Side-chain changes in a minibinder against a Nif11 domain-containing protein

The target is a Nif11 domain-containing protein, and the binder is a minibinder of 91 residues.

Target sequence: MITRDTLASQLRDYLQRRITRAALVDWAEHAMMDEEFDNQDFETIREITGRLGLADVREFGLTWEDFEGYLSRLGYRAKVDVVQAS

Starting binder sequence: SDEKTIEELESLIDSYKERLKEKGLSKNEREVVETFLFIALLKLFFKLIKESGNKEEALKILEEMEDDFKDDEKDFDDDIKFEFREEIIEQ

In silico complex, binder last:
């Protein structure tokens, strides 16, 4: 079952570079084919997961602001820390 | 990344269309399959334009999407239609 929390985990894993963009898109495609979407928050989960399915098309790539917005709609906040590399 | 080929996208689209013919799909299940059918058609459209330059076949895909989804009010529909028209004009 795809829930707001399983979806948010995929977004986080992508933003933290634990999975690639291709893996995120593949996950969204398999979720839509093989899993049920939680009736709670269904439209939000469907819309975001569907939009992830387009993320490998150049014209429909996603920005940081897009992911921040998706996480917010799923009940999460995203923060970026900029640290000195040296 | 491993993009699907034109043949793979066509096979996927056929699979989704067959799924939509099944009796017993719930309303939510139908909406999910329709969402991904639209996405697969969109990917096929851009691949036909960019890889093969086959404008005629790409226009058939656009007409199919307009016929199948013309009454849908999805947040990204307007952006997608704009990208379609720009891509056709540039080709």
């Amino acid at each position: 079952m795809i829930t707001r929390d399983t979806l948010a985990s995929q977004l986080r894993d992508y933003l933290q570079r634990r999975i690639t963009r291709a893996a995120l898109v593949d996950w969204a495609e398999h979720a839509m084919m093989d899993e049920e979407f939680d009736n709670q928050d269904f439209e939000t989960i469907r819309e975001i997961t569907g939009r992830l399915g387009l993320a490998d098309v150049r014209e429909f790539g996603l920005t940081w602001e897009d992911f921040e917005g998706y996480l917010s709609r799923l009940g999460y906040r995203a923060k970026v820390d900029v640290v000195q590399a040296s | 990344s491993d993009e699907k080929t034109i043949e793979e996208l066509e096979s996927l689209i056929d699979s989704y269309k067959e799924r939509l013919k099944e009796k017993g799909l719930s309303k939510n299940e139908r909406e999910v399959v329709e969402t991904f059918l639209f996405i697969a058609l969109l990917k096929l459209f851009f691949k036909l334009i960019k890889e093969s330059g086959n404008k005629e076949e790409a226009l058939k895909i656009l007409e199919e999407m307009e016929d199948d989804f013309k009454d849908d009010e999805k947040d990204f529909d307007d952006d997608i239609k704009f990208e379609f028209r720009e891509e056709i004009i540039e080709q």

Both the structures and the binding outcomes described here were computed from models of the target and binder together; nothing was measured.

The first step took the starting design as its template and made the mutation F36W. Phe36 sits on the binder's second helix, where it lay against the target's Ala28, Glu29, Met32, Thr49 and Gly50. For the F36W variant, the predicted strength of binding persisted, and the template stayed as it was. Trp36 still covered Glu29 and Met32 and reached Gly53, while the contacts with Ala28, Thr49 and Gly50 were gone. Both side chains are large, nonpolar aromatics, which may be why the exchange was tolerated.

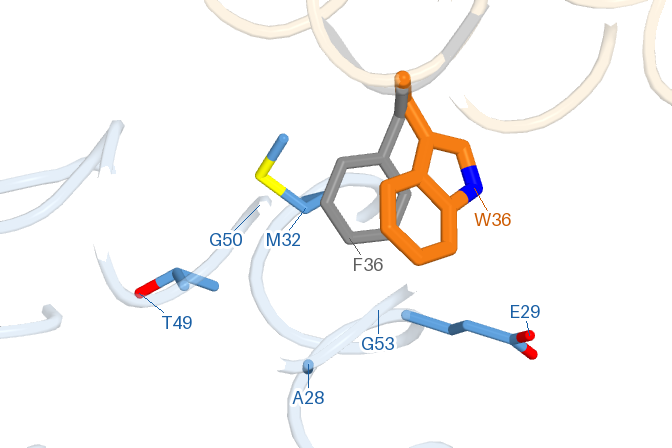
F36W in close-up, with the old side chain gray, the new one orange, and the target's Glu29, Met32, Gly50 and Gly53 among the residues in blue. These views use one predicted model apiece and draw its polar contacts as dashes; the text follows the consensus of the predictions, so the two can differ.

The next step combined R19W, E31Q and F36E. Arg19, on the first helix, only just reached the target's Met33. Glu31, on the second helix, paired its charge with Arg46 and rested on Phe42, although the like-charged Glu43 was near. Phe36 made the nonpolar contacts already described. With R19W, E31Q and F36E on this binder, the prediction was looser binding, so none was kept. The new side chains could not be placed reliably. A negative charge at 36, beside Met32, and the lost charge at 31 are both plausible causes, but the step does not separate them.

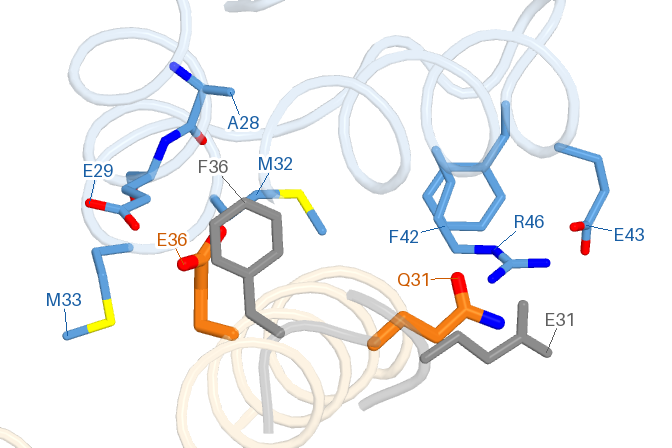
F36E and E31Q laid onto the earlier design's pose, near the target's Glu29, Met32, Phe42 and Arg46.

E3V came next, still on the starting design. Glu3 lies in the loop at the front of the binder, at the edge of contact with the target's Asp56, another acid. The E3V mutant was classed, by prediction, as affinity-neutral, and the template did not change. Val3 remained at the same margin, and Val33 of the binder picked up a contact with Met32. A residue that touches the target so lightly probably has little to lose.

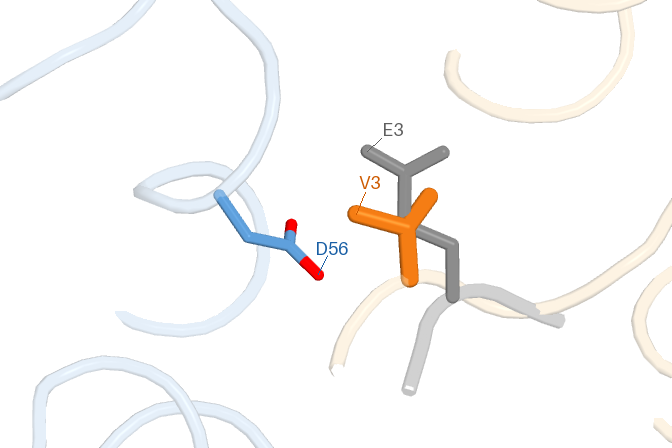
E3V in close-up, beside the target's Asp56.

Then K43Q, F46H and I80F were made together. Lys43, on the second helix, formed salt bridges with the target's Glu29 and Asp56, hydrogen-bonded to the backbone of Gly53 and lay along Val57. Phe46, one turn further on, covered Val57, Glu59 and Phe60. Ile80, on the fourth helix, also touched Phe60. The predicted outcome for the trio was a large loss of affinity, and the template was retained. No dependable contacts emerged for the new residues. Gln43 has no charge to offer the two acids and His46 is more polar than phenylalanine, yet the blame cannot be divided among the three.

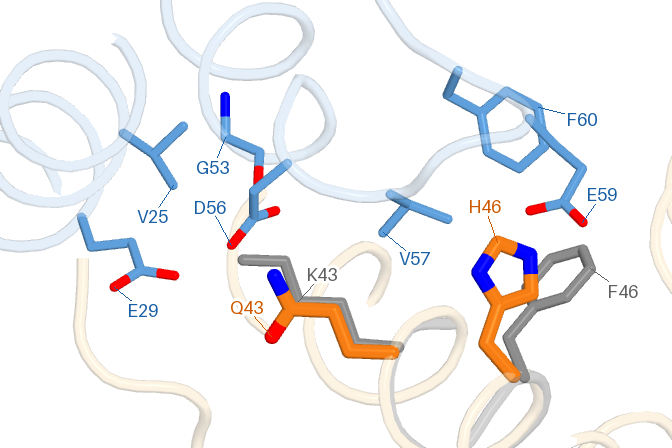
K43Q and F46H laid onto the earlier design's pose, near the target's Glu29, Asp56, Val57 and Phe60.

The following step joined K4Q, N28L and E87Q. Lys4, in the front loop, made a salt bridge with the target's Glu29. Asn28, near the start of the second helix, hydrogen-bonded to Asn39 and rested on Phe42. Glu87, on the fourth helix, sat near the like-charged Glu59. Modeling suggested that, upon these three mutations, the binder lost affinity for the target, and the template was left alone. The new contacts were too uncertain to read. Leucine cannot form the side-chain hydrogen bond that asparagine can, which may matter, but the other two changes cloud the result.

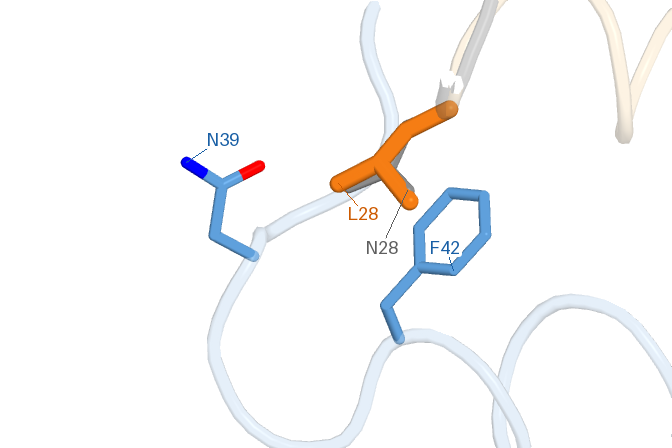
N28L in close-up, beside the target's Asn39 and Phe42.

N28V, E31W and K50H were tried as the next set. Asn28 and Glu31 held the contacts given above, to Asn39 and Phe42 and to Phe42 and Arg46. Lys50, near the end of the second helix, made a salt bridge with the target's Glu59. The binder with all three was predicted to be a weaker hit than the template, which went forward unaltered. Again the replacements had no trustworthy placement. The set removed a hydrogen-bonding side chain and an acid that faced a basic residue, and either loss could have contributed.

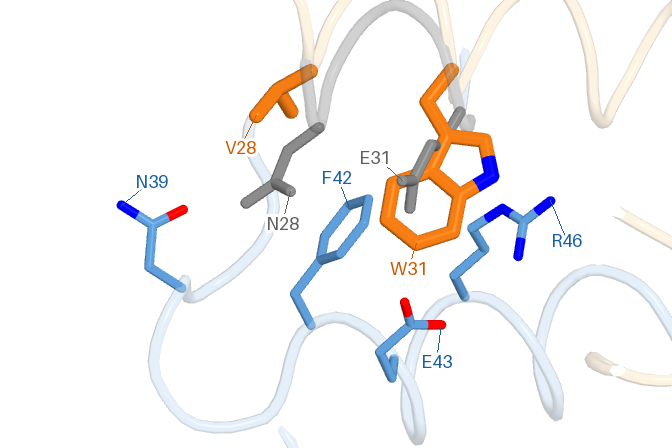
N28V and E31W in close-up, near the target's Asn39, Phe42, Glu43 and Arg46.

The next set was N28T, I39Y and L42W, all on the second helix. Asn28 was bonded to Asn39 as before. Ile39 lay on the target's Gly50 and Leu54, and Leu42 on Leu54 and Phe60. For this triple variant, the predicted strength of binding shrank greatly, and the starting design remained the template. None of the three new side chains settled into a reliable position. Two much bulkier aromatics may have been too large for the space around Leu54, though the change at 28 could also have played a part.

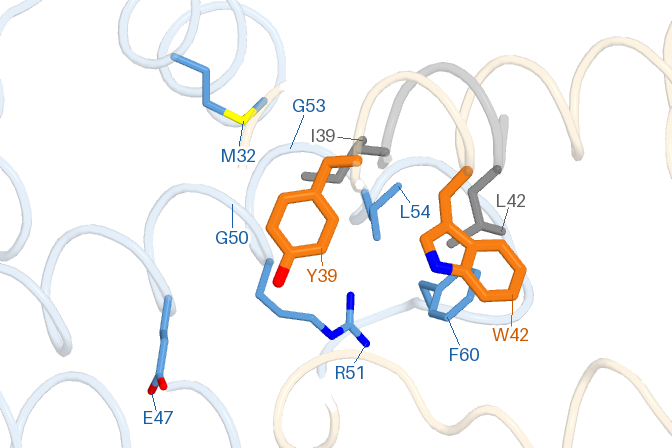
I39Y and L42W in close-up, near the target's Gly50, Gly53, Leu54 and Phe60.

L42I was then made alone. Leu42 touched Leu54 and Phe60 of the target. With L42I on this binder, tighter binding was predicted, and the mutation was carried into the template. Ile42 touched the same two residues. Leucine and isoleucine are equally nonpolar and alike in size, so the listed contacts do not explain the gain.

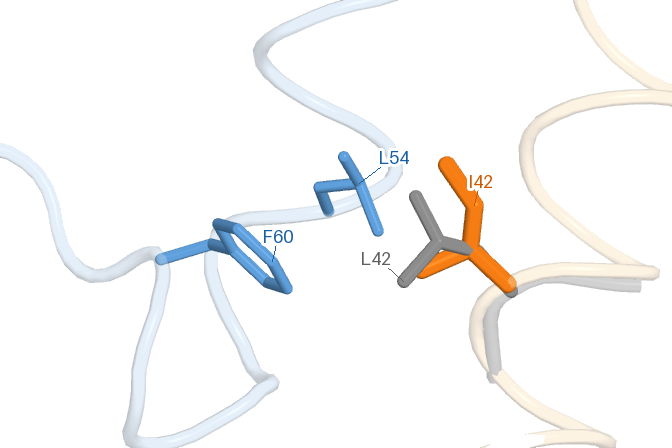
L42I in close-up, against the target's Leu54 and Phe60.

On this new template, D75G changed a loop residue that leads toward the fourth helix. Asp75 had no lasting contact with the target. The D75G mutant was classed as affinity-neutral by prediction, and aspartate stayed. Gly75 made no lasting contact either, which agrees with the flat result.

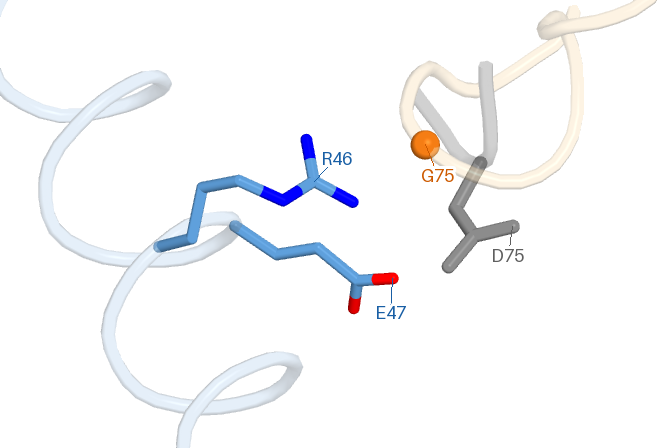
D75G in close-up, with the target's Arg46 and Glu47 nearby.

E83Q followed, on the fourth helix. Glu83 lay against the target's Phe60 and also against Glu59, an acid like itself. The predicted outcome was no change in affinity, and Glu83 was retained. Gln83 kept the contact with Phe60 and gave up the one with Glu59. The negative charge at this position seems to have contributed little.

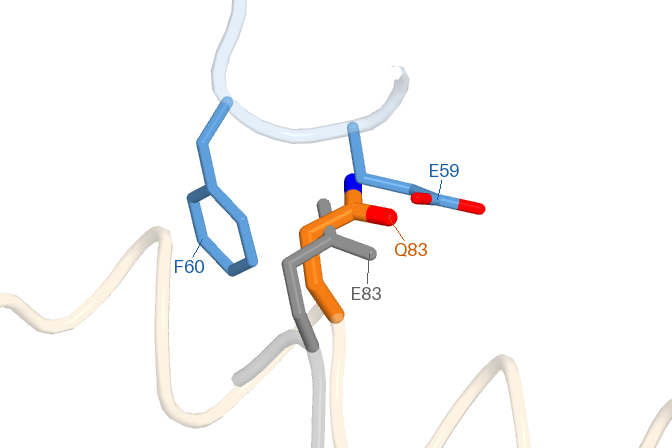
E83Q in close-up, beside the target's Glu59 and Phe60.

N28F then tested position 28 by itself. Asn28 was still hydrogen-bonded to the target's Asn39 and resting on Phe42. Modeling suggested that, upon N28F, the binder lost affinity for the target, so asparagine was kept. Phe28 lay against both Asn39 and Phe42, but the hydrogen bond was gone, and so was the salt bridge between the binder's Glu31 and the target's Arg46. Added aromatic surface apparently did not make up for the lost polar contacts.

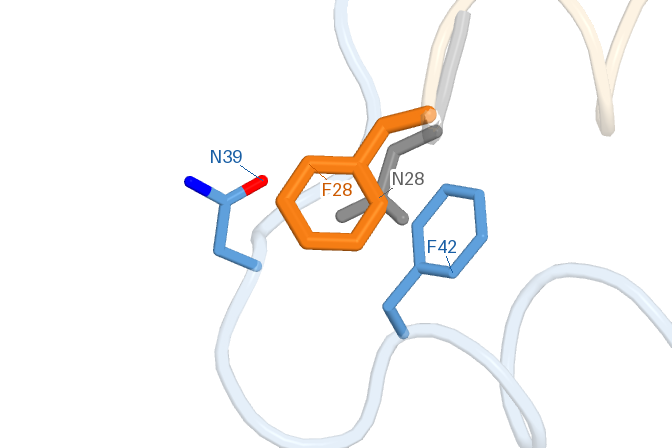
N28F in close-up, beside the target's Asn39 and Phe42.

The next step combined E31I, K43L and K50I, replacing three charged residues of the second helix with nonpolar ones. Glu31 paired with the target's Arg46, Lys43 with Glu29 and Asp56, and Lys50 with Glu59; Lys43 also touched Leu54 and Val57. The binder with these mutations was predicted to be a far weaker hit than the template, which was not altered. The models gave no firm contacts for the new residues. Losing several charge pairs at once is a likely cause, although their separate shares are unknown.

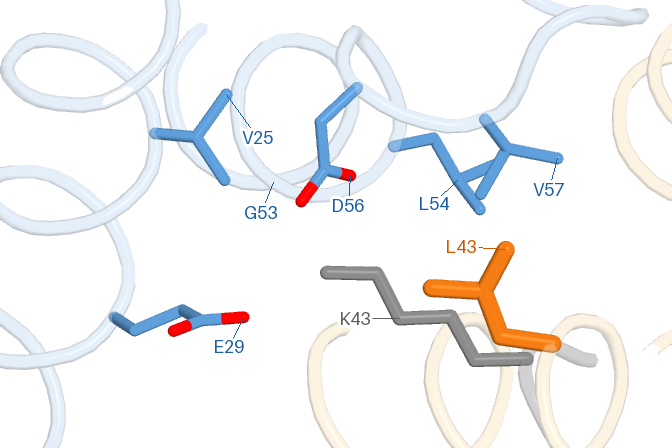
K43L laid onto the earlier design's pose, near the target's Glu29, Leu54, Asp56 and Val57.

K43L was next made without the other two. Lys43 had the same salt bridges, backbone hydrogen bond and nonpolar contacts as before. For the K43L variant, the predicted strength of binding persisted, and lysine remained in the template. The modeled binder shifted: Leu43 lay on Val57 and Arg58, Lys4 exchanged its salt bridge with Glu29 for one with Asp56, and Ile42 left Leu54. The new salt bridge may have offset part of what was lost. The large drop in the previous step therefore probably depended on the mutations at 31 or 50, alone or in combination.

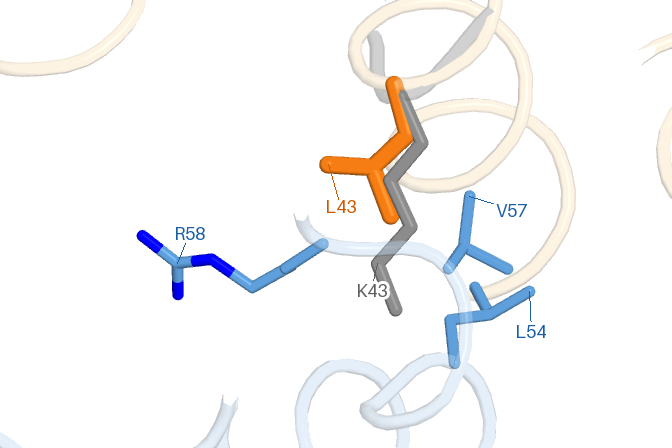
K43L with the old binder laid onto the new pose, near the target's Leu54, Val57 and Arg58.

K4G removed the side chain of Lys4, whose salt bridge in the template was with the target's Glu29. With K4G on this binder, the prediction was binding just like the template's, and Lys4 stayed in place. Gly4 had no lasting contact with the target. This single salt bridge, made from a loop, seems to be dispensable.

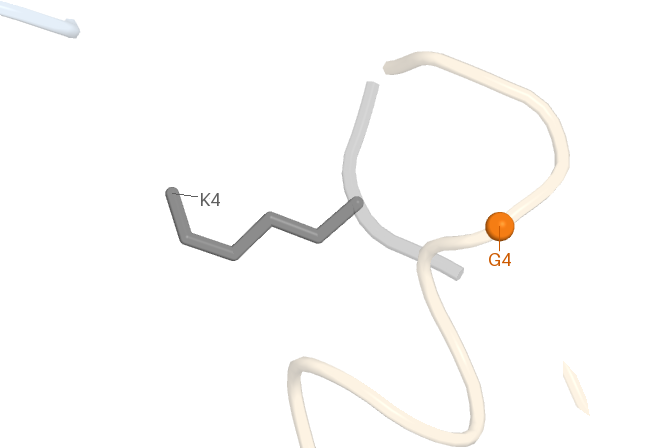
K4G with the old binder laid onto the new pose, where no target residue is close enough to be drawn.

Y16W moved attention to the first helix, where Tyr16 lay against the target's Met32. The Y16W mutant was classed, by prediction, as affinity-enhancing, and it joined L42I in the template. Trp16 lay on Met33 instead, while the binder's Ile39 gained contact with Met32. Tryptophan keeps an aromatic face but lacks tyrosine's hydroxyl, which may suit the nonpolar methionines better.

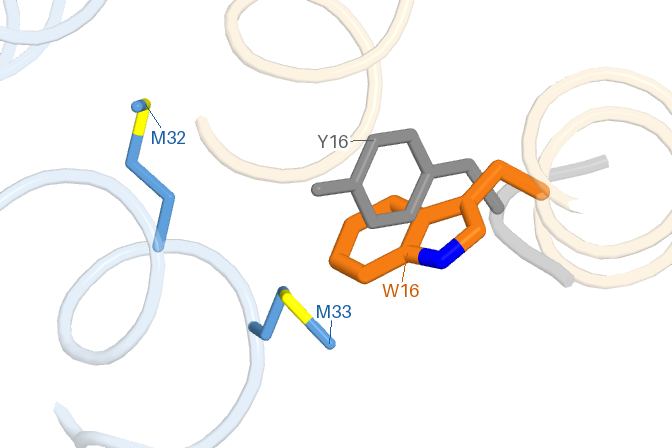
Y16W in close-up, beside the target's Met32 and Met33.

E83A returned to the fourth helix, where Glu83 again touched Glu59 and Phe60 of the target. The predicted outcome was no change in affinity, and the template kept its glutamate. Ala83 still reached Phe60 but not Glu59. As with glutamine, removing the charge appeared to cost nothing, perhaps because it had faced another acid.

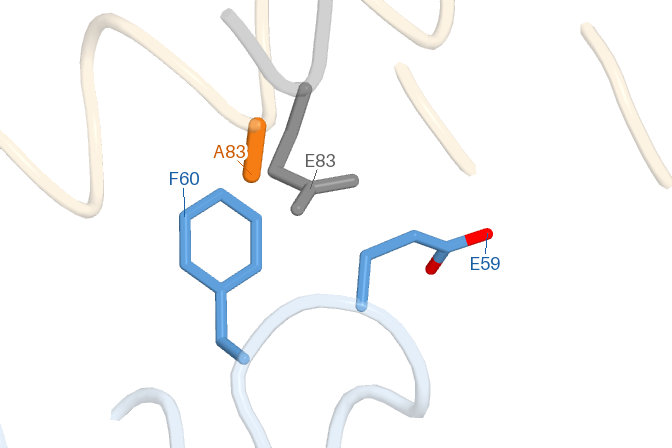
E83A in close-up, beside the target's Glu59 and Phe60.

W16F, I39M and K74H were then made together. Trp16 lay on the target's Met33, and Ile39 on Met32, Gly50 and Leu54. Lys74, in a loop, stood near Arg46, a residue of the same charge. Modeling suggested that, upon these mutations, the binder gained affinity for the target, and all three entered the template. Phe16 stayed on Met33, joined there by the binder's Leu12. Met39 touched Glu29, Met32, Gly53 and Leu54, and His74 hydrogen-bonded to Arg46, while Glu83 lost Phe60. Easing the like-charge contact at 74 may have helped, but the gain belongs to the set.

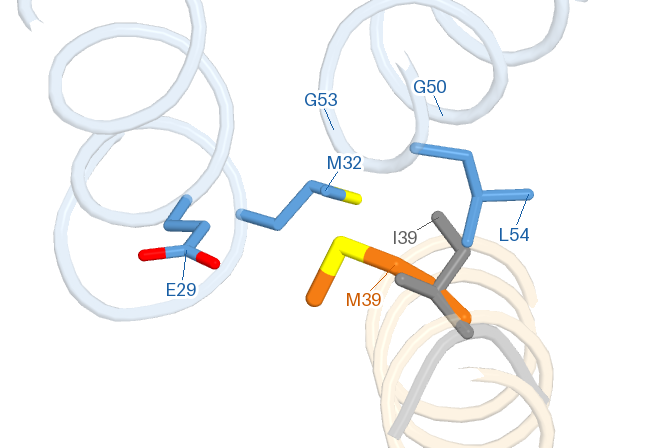
I39M in close-up, near the target's Glu29, Met32, Gly53 and Leu54.

V32I, D75G and E87I were added to that design. Val32, on the second helix, lay against the target's Met32, Phe37 and Phe42. Asp75 was now near Glu47, and Glu87 near Glu59, both like-charged neighbors. The binder with all three was predicted to be a comparable hit to the template, so none was adopted. Ile32 added Arg46 to its contacts, Ile87 lay on Glu59, and Phe38 of the binder reached Leu54 and Phe60. Against this, Lys50 lost its salt bridge with Glu59, and Phe46 lost Phe60. Gains and losses may have roughly cancelled.

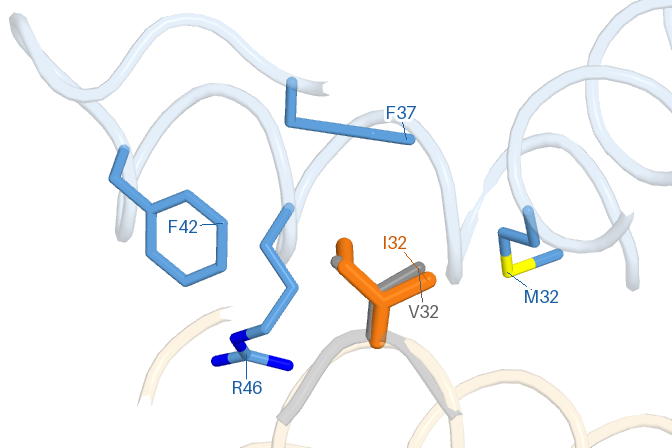
V32I, made alongside D75G and E87I, near the target's Met32, Phe37, Phe42 and Arg46.

V32I was also made alone. Val32 had the same three neighbors, Met32, Phe37 and Phe42. For the V32I variant, the predicted strength of binding persisted, and valine was kept. Ile32 touched the same three residues, while the binder's Leu12 lost Met33. One nonpolar side chain stood in for another, which fits the unchanged result.

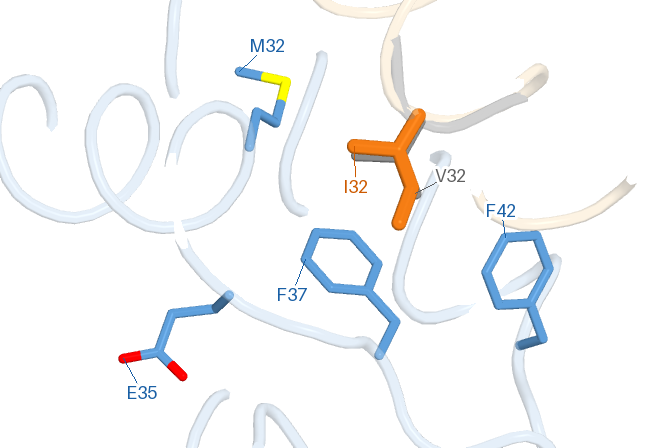
V32I as a single mutation, near the target's Met32, Phe37 and Phe42.

The best design overall was therefore the one carrying Y16F, I39M, L42I and K74H relative to the start. Its predicted binding was far stronger than the starting design's.

Final binder sequence: SDEKTIEELESLIDSFKERLKEKGLSKNEREVVETFLFMALIKLFFKLIKESGNKEEALKILEEMEDDFKDDEHDFDDDIKFEFREEIIEQ

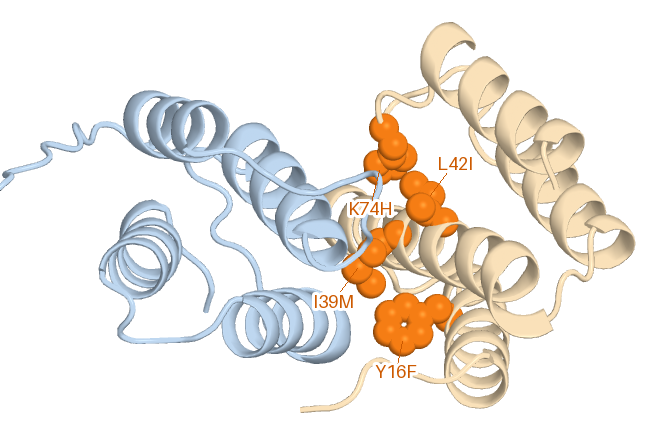
The whole final complex, with the target pale blue, the binder pale orange, and the side chains that differ from the start shown as orange spheres.

Taken together, the predictions favor a binder whose second helix lays a nonpolar strip along the target's Met32, Leu54 and Phe60, with charged and polar residues around it. Position 42 favors isoleucine over leucine, and 39 accepts isoleucine or methionine; larger aromatics at these two positions appeared only in a set that did far worse. Position 36 tolerates phenylalanine or tryptophan, and 32 valine or isoleucine. On the first helix, position 16 favors tryptophan over tyrosine, and phenylalanine also served there within an improved set.

Among the polar positions, Asn28 is the clearest to keep: phenylalanine alone weakened predicted binding, and leucine, valine and threonine each appeared only in weaker sets. Glu31, facing Arg46, and Lys50, facing Glu59, are also best kept, though neither was tested alone. Lys43 matches the acids Glu29 and Asp56, yet leucine alone was tolerated. Phe46 is worth keeping for its contact with Phe60, with the caution that histidine was tried only in a group. His74 near Arg46 looks favorable but was never isolated. Positions 3, 4, 75 and 83 tolerated single changes and offer room for other needs. What the predictions advise against is stripping several charges from the second helix at once, or trading the hydrogen bond at 28 for more nonpolar surface.